# Mutating a minibinder against a bacterial cyclophilin-like domain

The target is a bacterial cyclophilin-like domain-containing protein.

Target sequence: METNSIRLTVKGGKTFTATLSDNSSAEALKELLSKGDVTVEMEDYGNMEKVGPLPTALPRNDRQTSTGPGDIILYQGKYLVIYYSTNSWNFTRIGKIDNADAAQLKSALGRGDVTVTLSSGR

Its binding site consists mostly of strand residues, including the aromatics Y45, Y75, Y79 and W89, along with loop residues such as R60, Q76 and T86.

The starting binder is a helical protein of 91 residues: MKEYIEAILNILETQKTPEAVIKYLSSLQAKVIKENDTGDEKVKAVLYAIHNALLSMELIIKYLKDKEKALKETAEEHIEEIRKMLAEENQ

The predicted pose of the binder on its target:
């Protein structure tokens, strides 16, 4: 059983697994999920990413980071970001969705707003 | 690319509202896309900077709207209670 994995469930759609990064931000997310699932109301931004607020701020570990499809980012300590395209900036990497390409992610996440639930992997 | 970077800085340093920043950065984004090869790594870096600034401005707008809504809802609750007090005084 992997302790560094989470599940990501799109409302009305698929469940993905994601592998967490090895940092204090990801550990704080794991701790948050140990207390219950976290549902994030996300909006599409720039045909690149989905962005939504976490219920609490997490520790920041910002560094120059290039993102691609499936990357999960903590932006400004408070916003969960799921990429289905590319970006580059001073970000905190929190994890990456397993075994999904850009087309699969874009199809599953949809064109507009999306509700995503994060849960413990086990 | 220096000219674009200076334009981004000027917009961020001088505009007073997130809406104004969005207006000018969106125009600059369109100009950069129109005038350049968007496959060029330096051009991509400029476009990423603009994109991320635009996202931050949208998040600020959403935060301010949430705060404004909370203030309005709180005031409405107090108004309701005060109207009940007035109704009881008129009995």

All structures and binding effects here are computed and would need experimental confirmation. Each variant mutates the running best, initially the starting binder, and is compared with it.

## H51I/L55Y

Does H51I/L55Y do anything to predicted binding? Yes, it weakens it. On binder helix 3, H51 lies against target Y45 and M48 and hydrogen-bonds to E49, while L55 touches target Y45, V51 and Y75. Isoleucine cannot form that side-chain bond and tyrosine may crowd the site, but the variant has no reliable placement to check.

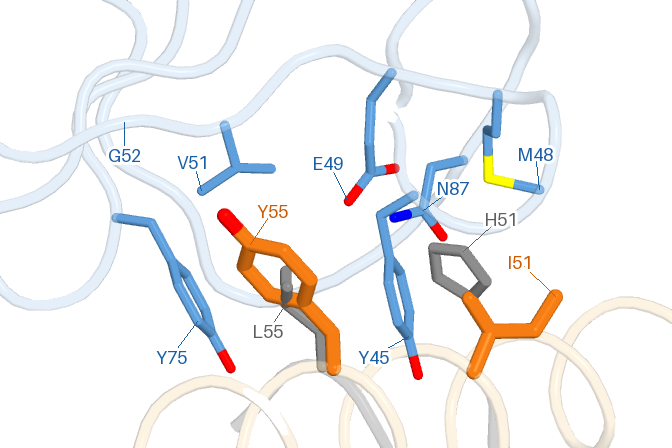
H51I/L55Y overlaid on the earlier pose near target Y45, E49 and Y75, with old side chains gray, new ones orange and target residues blue. Throughout, dashed lines are the polar contacts of just the one model drawn; a bond that most other predictions lack is treated as absent in the text.

## N52Q/L55V

Does N52Q/L55V push predicted affinity up or down? Down. Binder N52, also on helix 3, hydrogen-bonds to target N87, rests against W89 and bonds through its backbone to Y75. The variant's position is uncertain; either the longer glutamine or the shorter valine could spoil the fit.

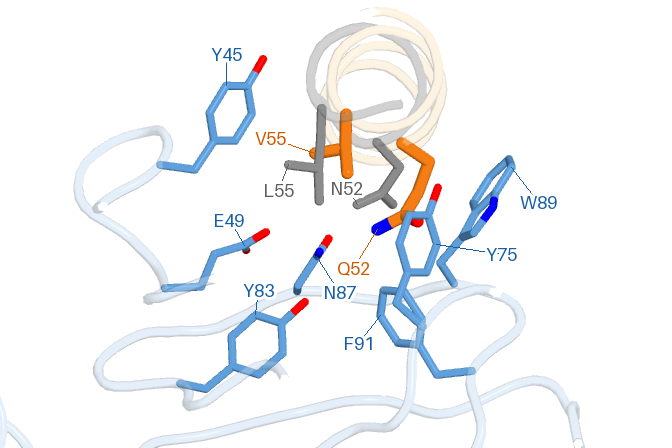
N52Q/L55V overlaid on the earlier pose near target Y45, Y75 and N87.

## N52H/K62R

Is binding lost with N52H/K62R? Yes, predicted binding declines, and no dependable pose emerges. Binder K62 forms a salt bridge with target E43. Arginine keeps the charge, so the histidine ring at 52 is the likelier cause, though neither mutation is isolated.

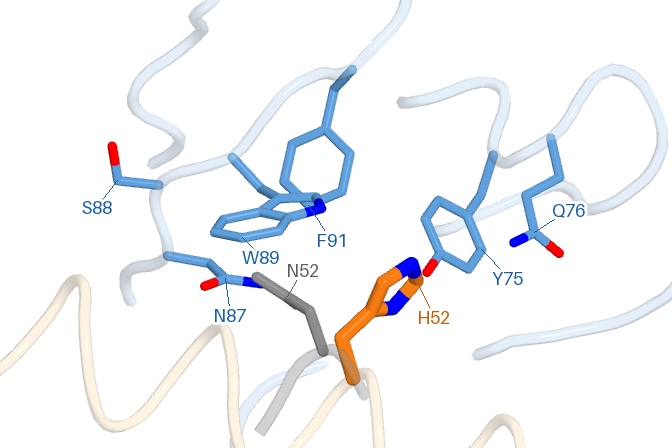
N52H overlaid on the earlier pose near target Y75, N87 and W89.

## A49M/L59M

So if I introduce A49M/L59M, does binding go down? Yes, it is predicted to drop. On helix 3, binder A49 sits against target W89, and L59 against target Y75 and Y79. Methionine may be too large at 49 or too flexible at 59; the uncertain pose cannot say which.

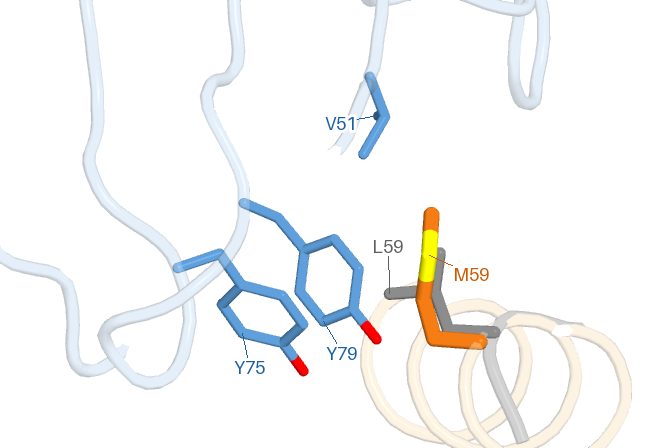
L59M with target V51, Y75 and Y79.

## N52E

Does N52E affect binding at all? Yes, it weakens predicted binding and leaves the placement in doubt. Glutamate is longer than asparagine, charged and unable to donate a side-chain hydrogen bond, which probably suits the space by target N87 and W89 poorly.

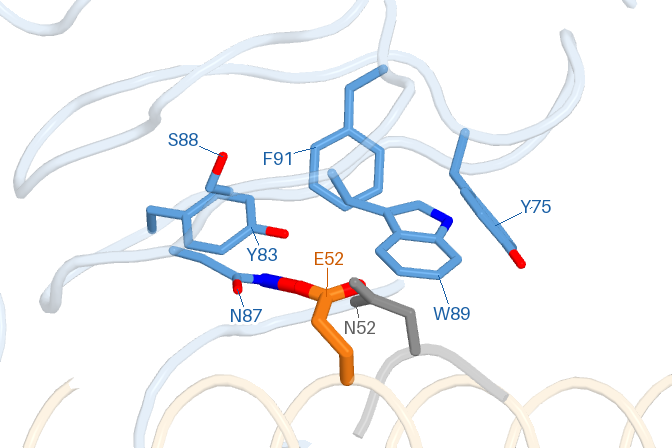
N52E with target Y75, N87 and W89.

## E58D/E88K

Which way does E58D/E88K move predicted affinity? Up, and this variant becomes the running best. Binder D58, on helix 3, keeps the glutamate's contact with target Y45, and binder Y48 now nestles against target T86. However, D58 lies near the like-charged target E43, and position 88, on helix 4, makes no consistent contact before or after. The contacts do not clearly explain the gain, and neither mutation can take the credit alone.

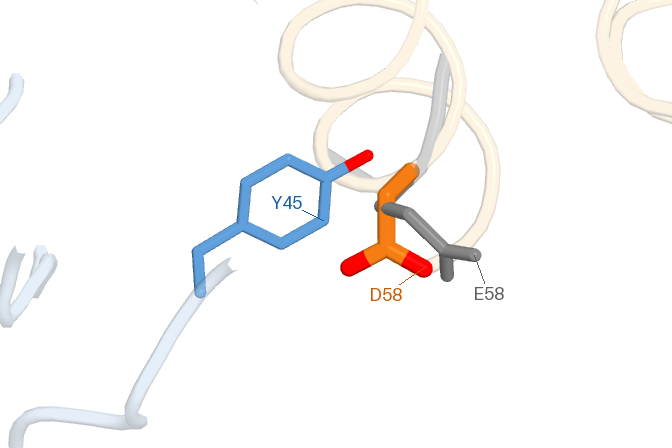
E58D with target Y45.

## Y48K/D58N

Does Y48K/D58N cost any binding? Yes, predicted binding declines sharply, with no trustworthy pose. Binder Y48, on helix 3, hydrogen-bonds to target T86 and lies along T86, N87 and S88. Asparagine at 58 removes a charge near target E43, so the lost tyrosine ring seems the likelier cause.

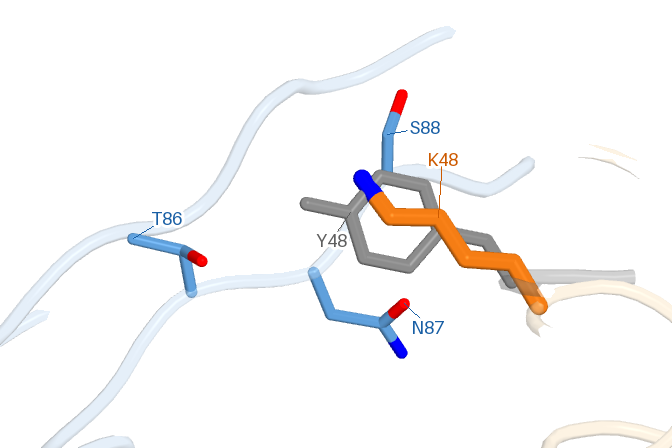
Y48K with target T86, N87 and S88.

## Y63Q

If I introduce Y63Q, does binding go down? No, it holds about steady in the prediction. Binder Y63, on helix 3, has no lasting contact here. Glutamine adds a hydrogen bond to target Y79, but binder N52 loses its backbone bond to target Y75, perhaps an even trade. The running best keeps Y63.

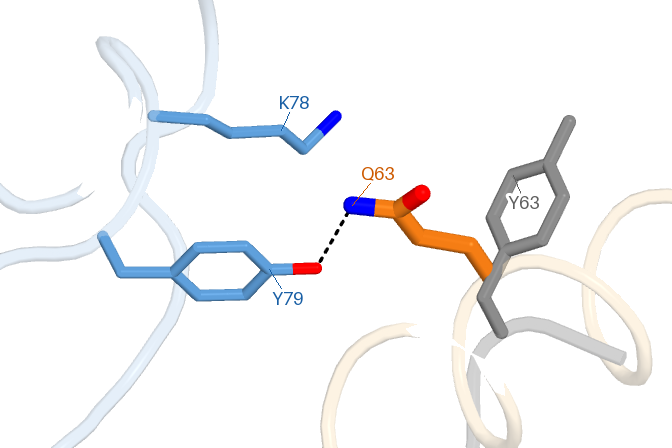
Y63Q with target K78 and Y79.

## H51Q/L59Y

Does H51Q/L59Y do anything to predicted binding? Yes, it weakens it greatly, and the binder cannot be placed with confidence. Glutamine can hydrogen-bond but lacks histidine's ring to set against target Y45 and M48. Tyrosine may be too bulky beside target Y75 and Y79. Either could be responsible.

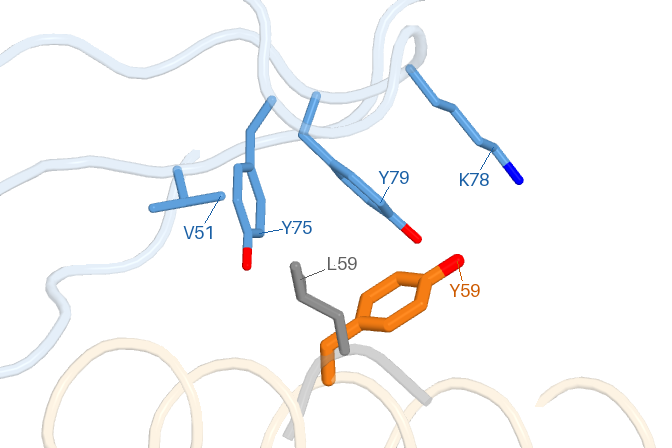
L59Y overlaid on the earlier pose near target V51, Y75 and Y79.

## N52S

Would N52S push predicted affinity up or down? Far down, with no reliable pose. In the running best, binder N52 hydrogen-bonds to the backbone of target S88 as well as to N87, and serine is probably too short to bridge them. Since larger replacements also fare worse, asparagine's particular length and amide group seem to matter.

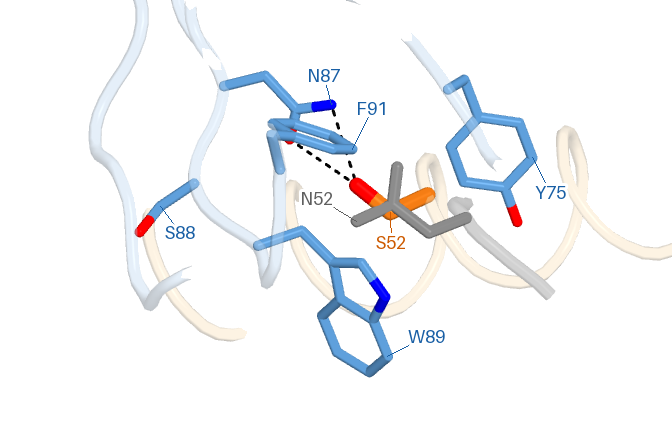
N52S with target N87, S88 and W89.

## L55A

Is binding lost with L55A? Yes, modelled binding declines and the placement becomes uncertain. Binder L55 fills the space among target Y45, V51 and Y75. Alanine could keep the backbone hydrogen bond to Y45, so the loss probably reflects missing hydrophobic contact.

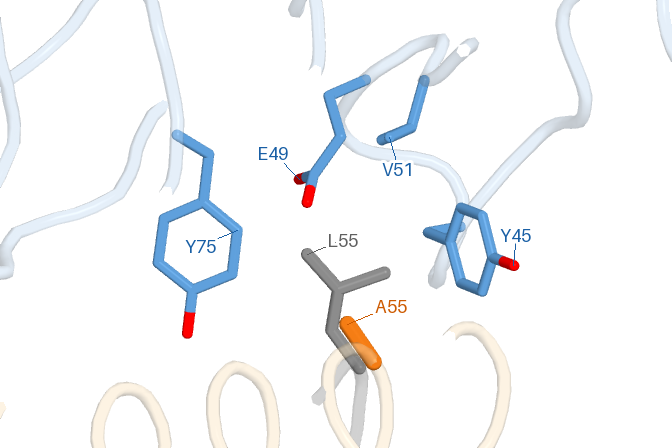
L55A with target Y45, V51 and Y75.

## Y48R

So with Y48R, does binding go down? Yes, it is predicted to drop steeply, and no dependable pose remains. Arginine can donate hydrogen bonds, but its flexible, charged chain apparently cannot replace an aromatic ring lying along target T86, N87 and S88.

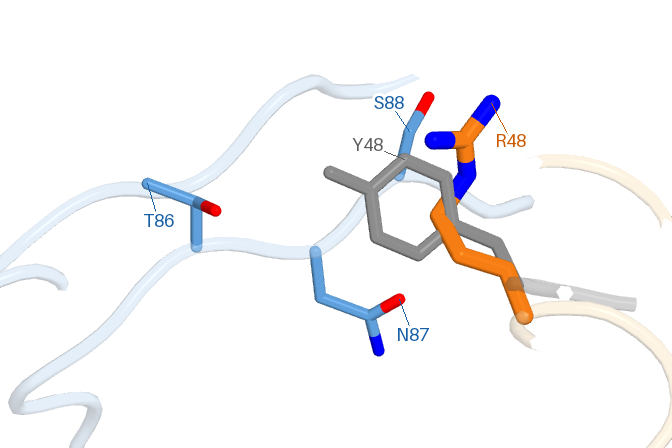
Y48R with target T86, N87 and S88.

## D58Q/L59E

Does D58Q/L59E change binding at all? Yes, it greatly weakens predicted binding and leaves the pose unresolved. Glutamine removes the charge near target E43, but glutamate puts one where leucine meets target Y75 and Y79. Burying that charge is a plausible cause, though the mutations are not separated.

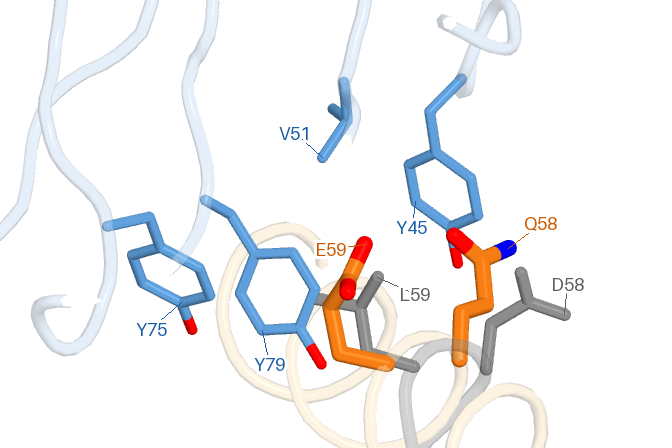
D58Q/L59E overlaid on the earlier pose near target Y45, Y75 and Y79.

## Y48V

Does Y48V send predicted affinity up or down? Far down, without a reliable placement. Valine is hydrophobic but short, and has no hydroxyl to offer target T86. Together with the lysine and arginine variants, this suggests that the site needs tyrosine's flat ring, its hydroxyl or both.

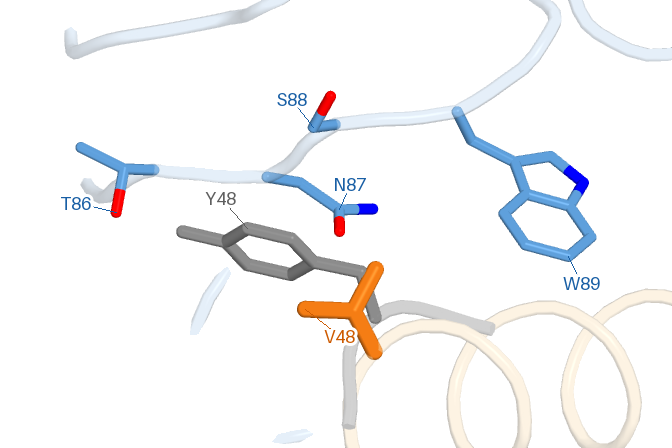
Y48V with target T86, N87 and S88.

## T74V

Is binding lost with T74V? No, predicted binding rises greatly, making this the running best. Binder T74, on helix 4, makes no consistent contact, whereas valine rests against target Q76. Binder Y63 now meets target P53 and Y79, and binder E77 forms a salt bridge with target R60, although binder L55 loses touch with target V51. Swapping a hydroxyl for a methyl may let both helices settle more favorably onto the target.

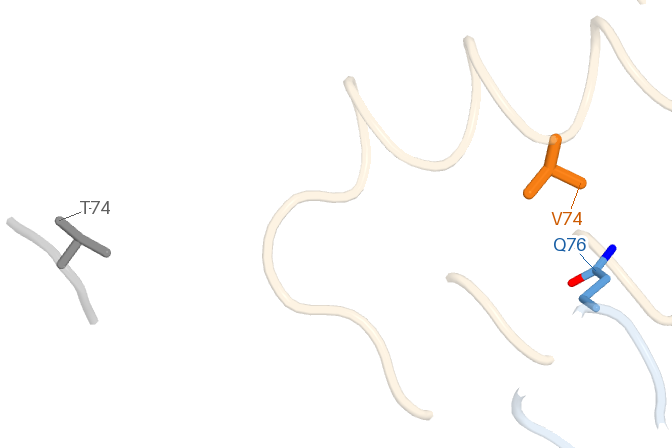
T74V with target Q76, the old binder overlaid on the new pose.

## A49S/E81Q

If I introduce A49S/E81Q, does binding go down? No, it is expected to hold about steady. Binder S49 touches target W89 as alanine does, and Q81, on helix 4, keeps the glutamate's contacts with target W89 and N90. Both mutations roughly preserve size, which may matter more here than polarity or charge. Neither is carried forward.

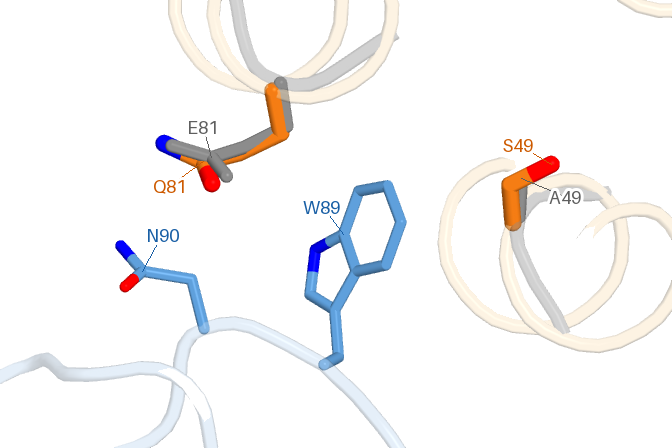
A49S/E81Q with target W89 and N90.

## The overall best design

The best design carries E58D/T74V/E88K. Its predicted binding is far better than that of the start, and its interface is modelled with confidence.

Final sequence: MKEYIEAILNILETQKTPEAVIKYLSSLQAKVIKENDTGDEKVKAVLYAIHNALLSMDLIIKYLKDKEKALKEVAEEHIEEIRKMLAKENQ

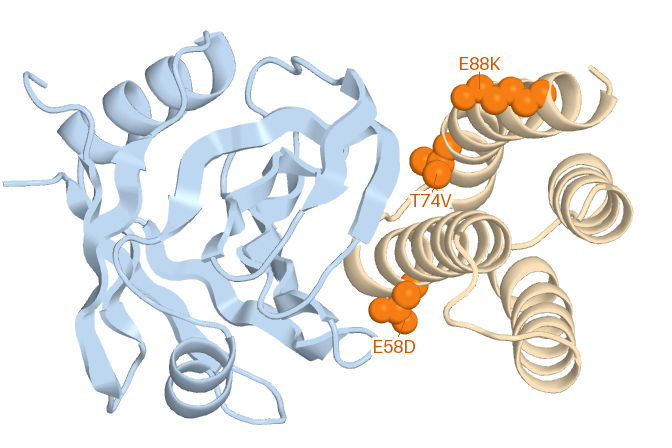
The final complex, with the target pale blue, the binder pale orange and the E58D/T74V/E88K side chains as orange spheres.

## What this target wants from a binder

The predictions favor keeping the central face of binder helix 3: tyrosine at 48 along target T86 to S88, asparagine at 52 by target N87 and W89, and leucine at 55 against target Y45 and Y75. They also support H51 by target Y45 and E49, L59 among target V51, Y75 and Y79, and K62 opposite target E43, although these are only mutated in pairs. D58 and K88 are favored together.

On helix 4, the predictions favor hydrophobic valine over threonine at 74, beside target Q76. In the final model, binder E77 pairs with target R60, binder H78 hydrogen-bonds to target Y75, and binder H78, E81, I82 and M85 surround target W89. Small side chains at 49 and glutamate or glutamine at 81 appear tolerated.

The predictions argue against losing the tyrosine at 48, resizing or charging 52, shrinking 55 and, less certainly, placing charge or extra bulk at 59.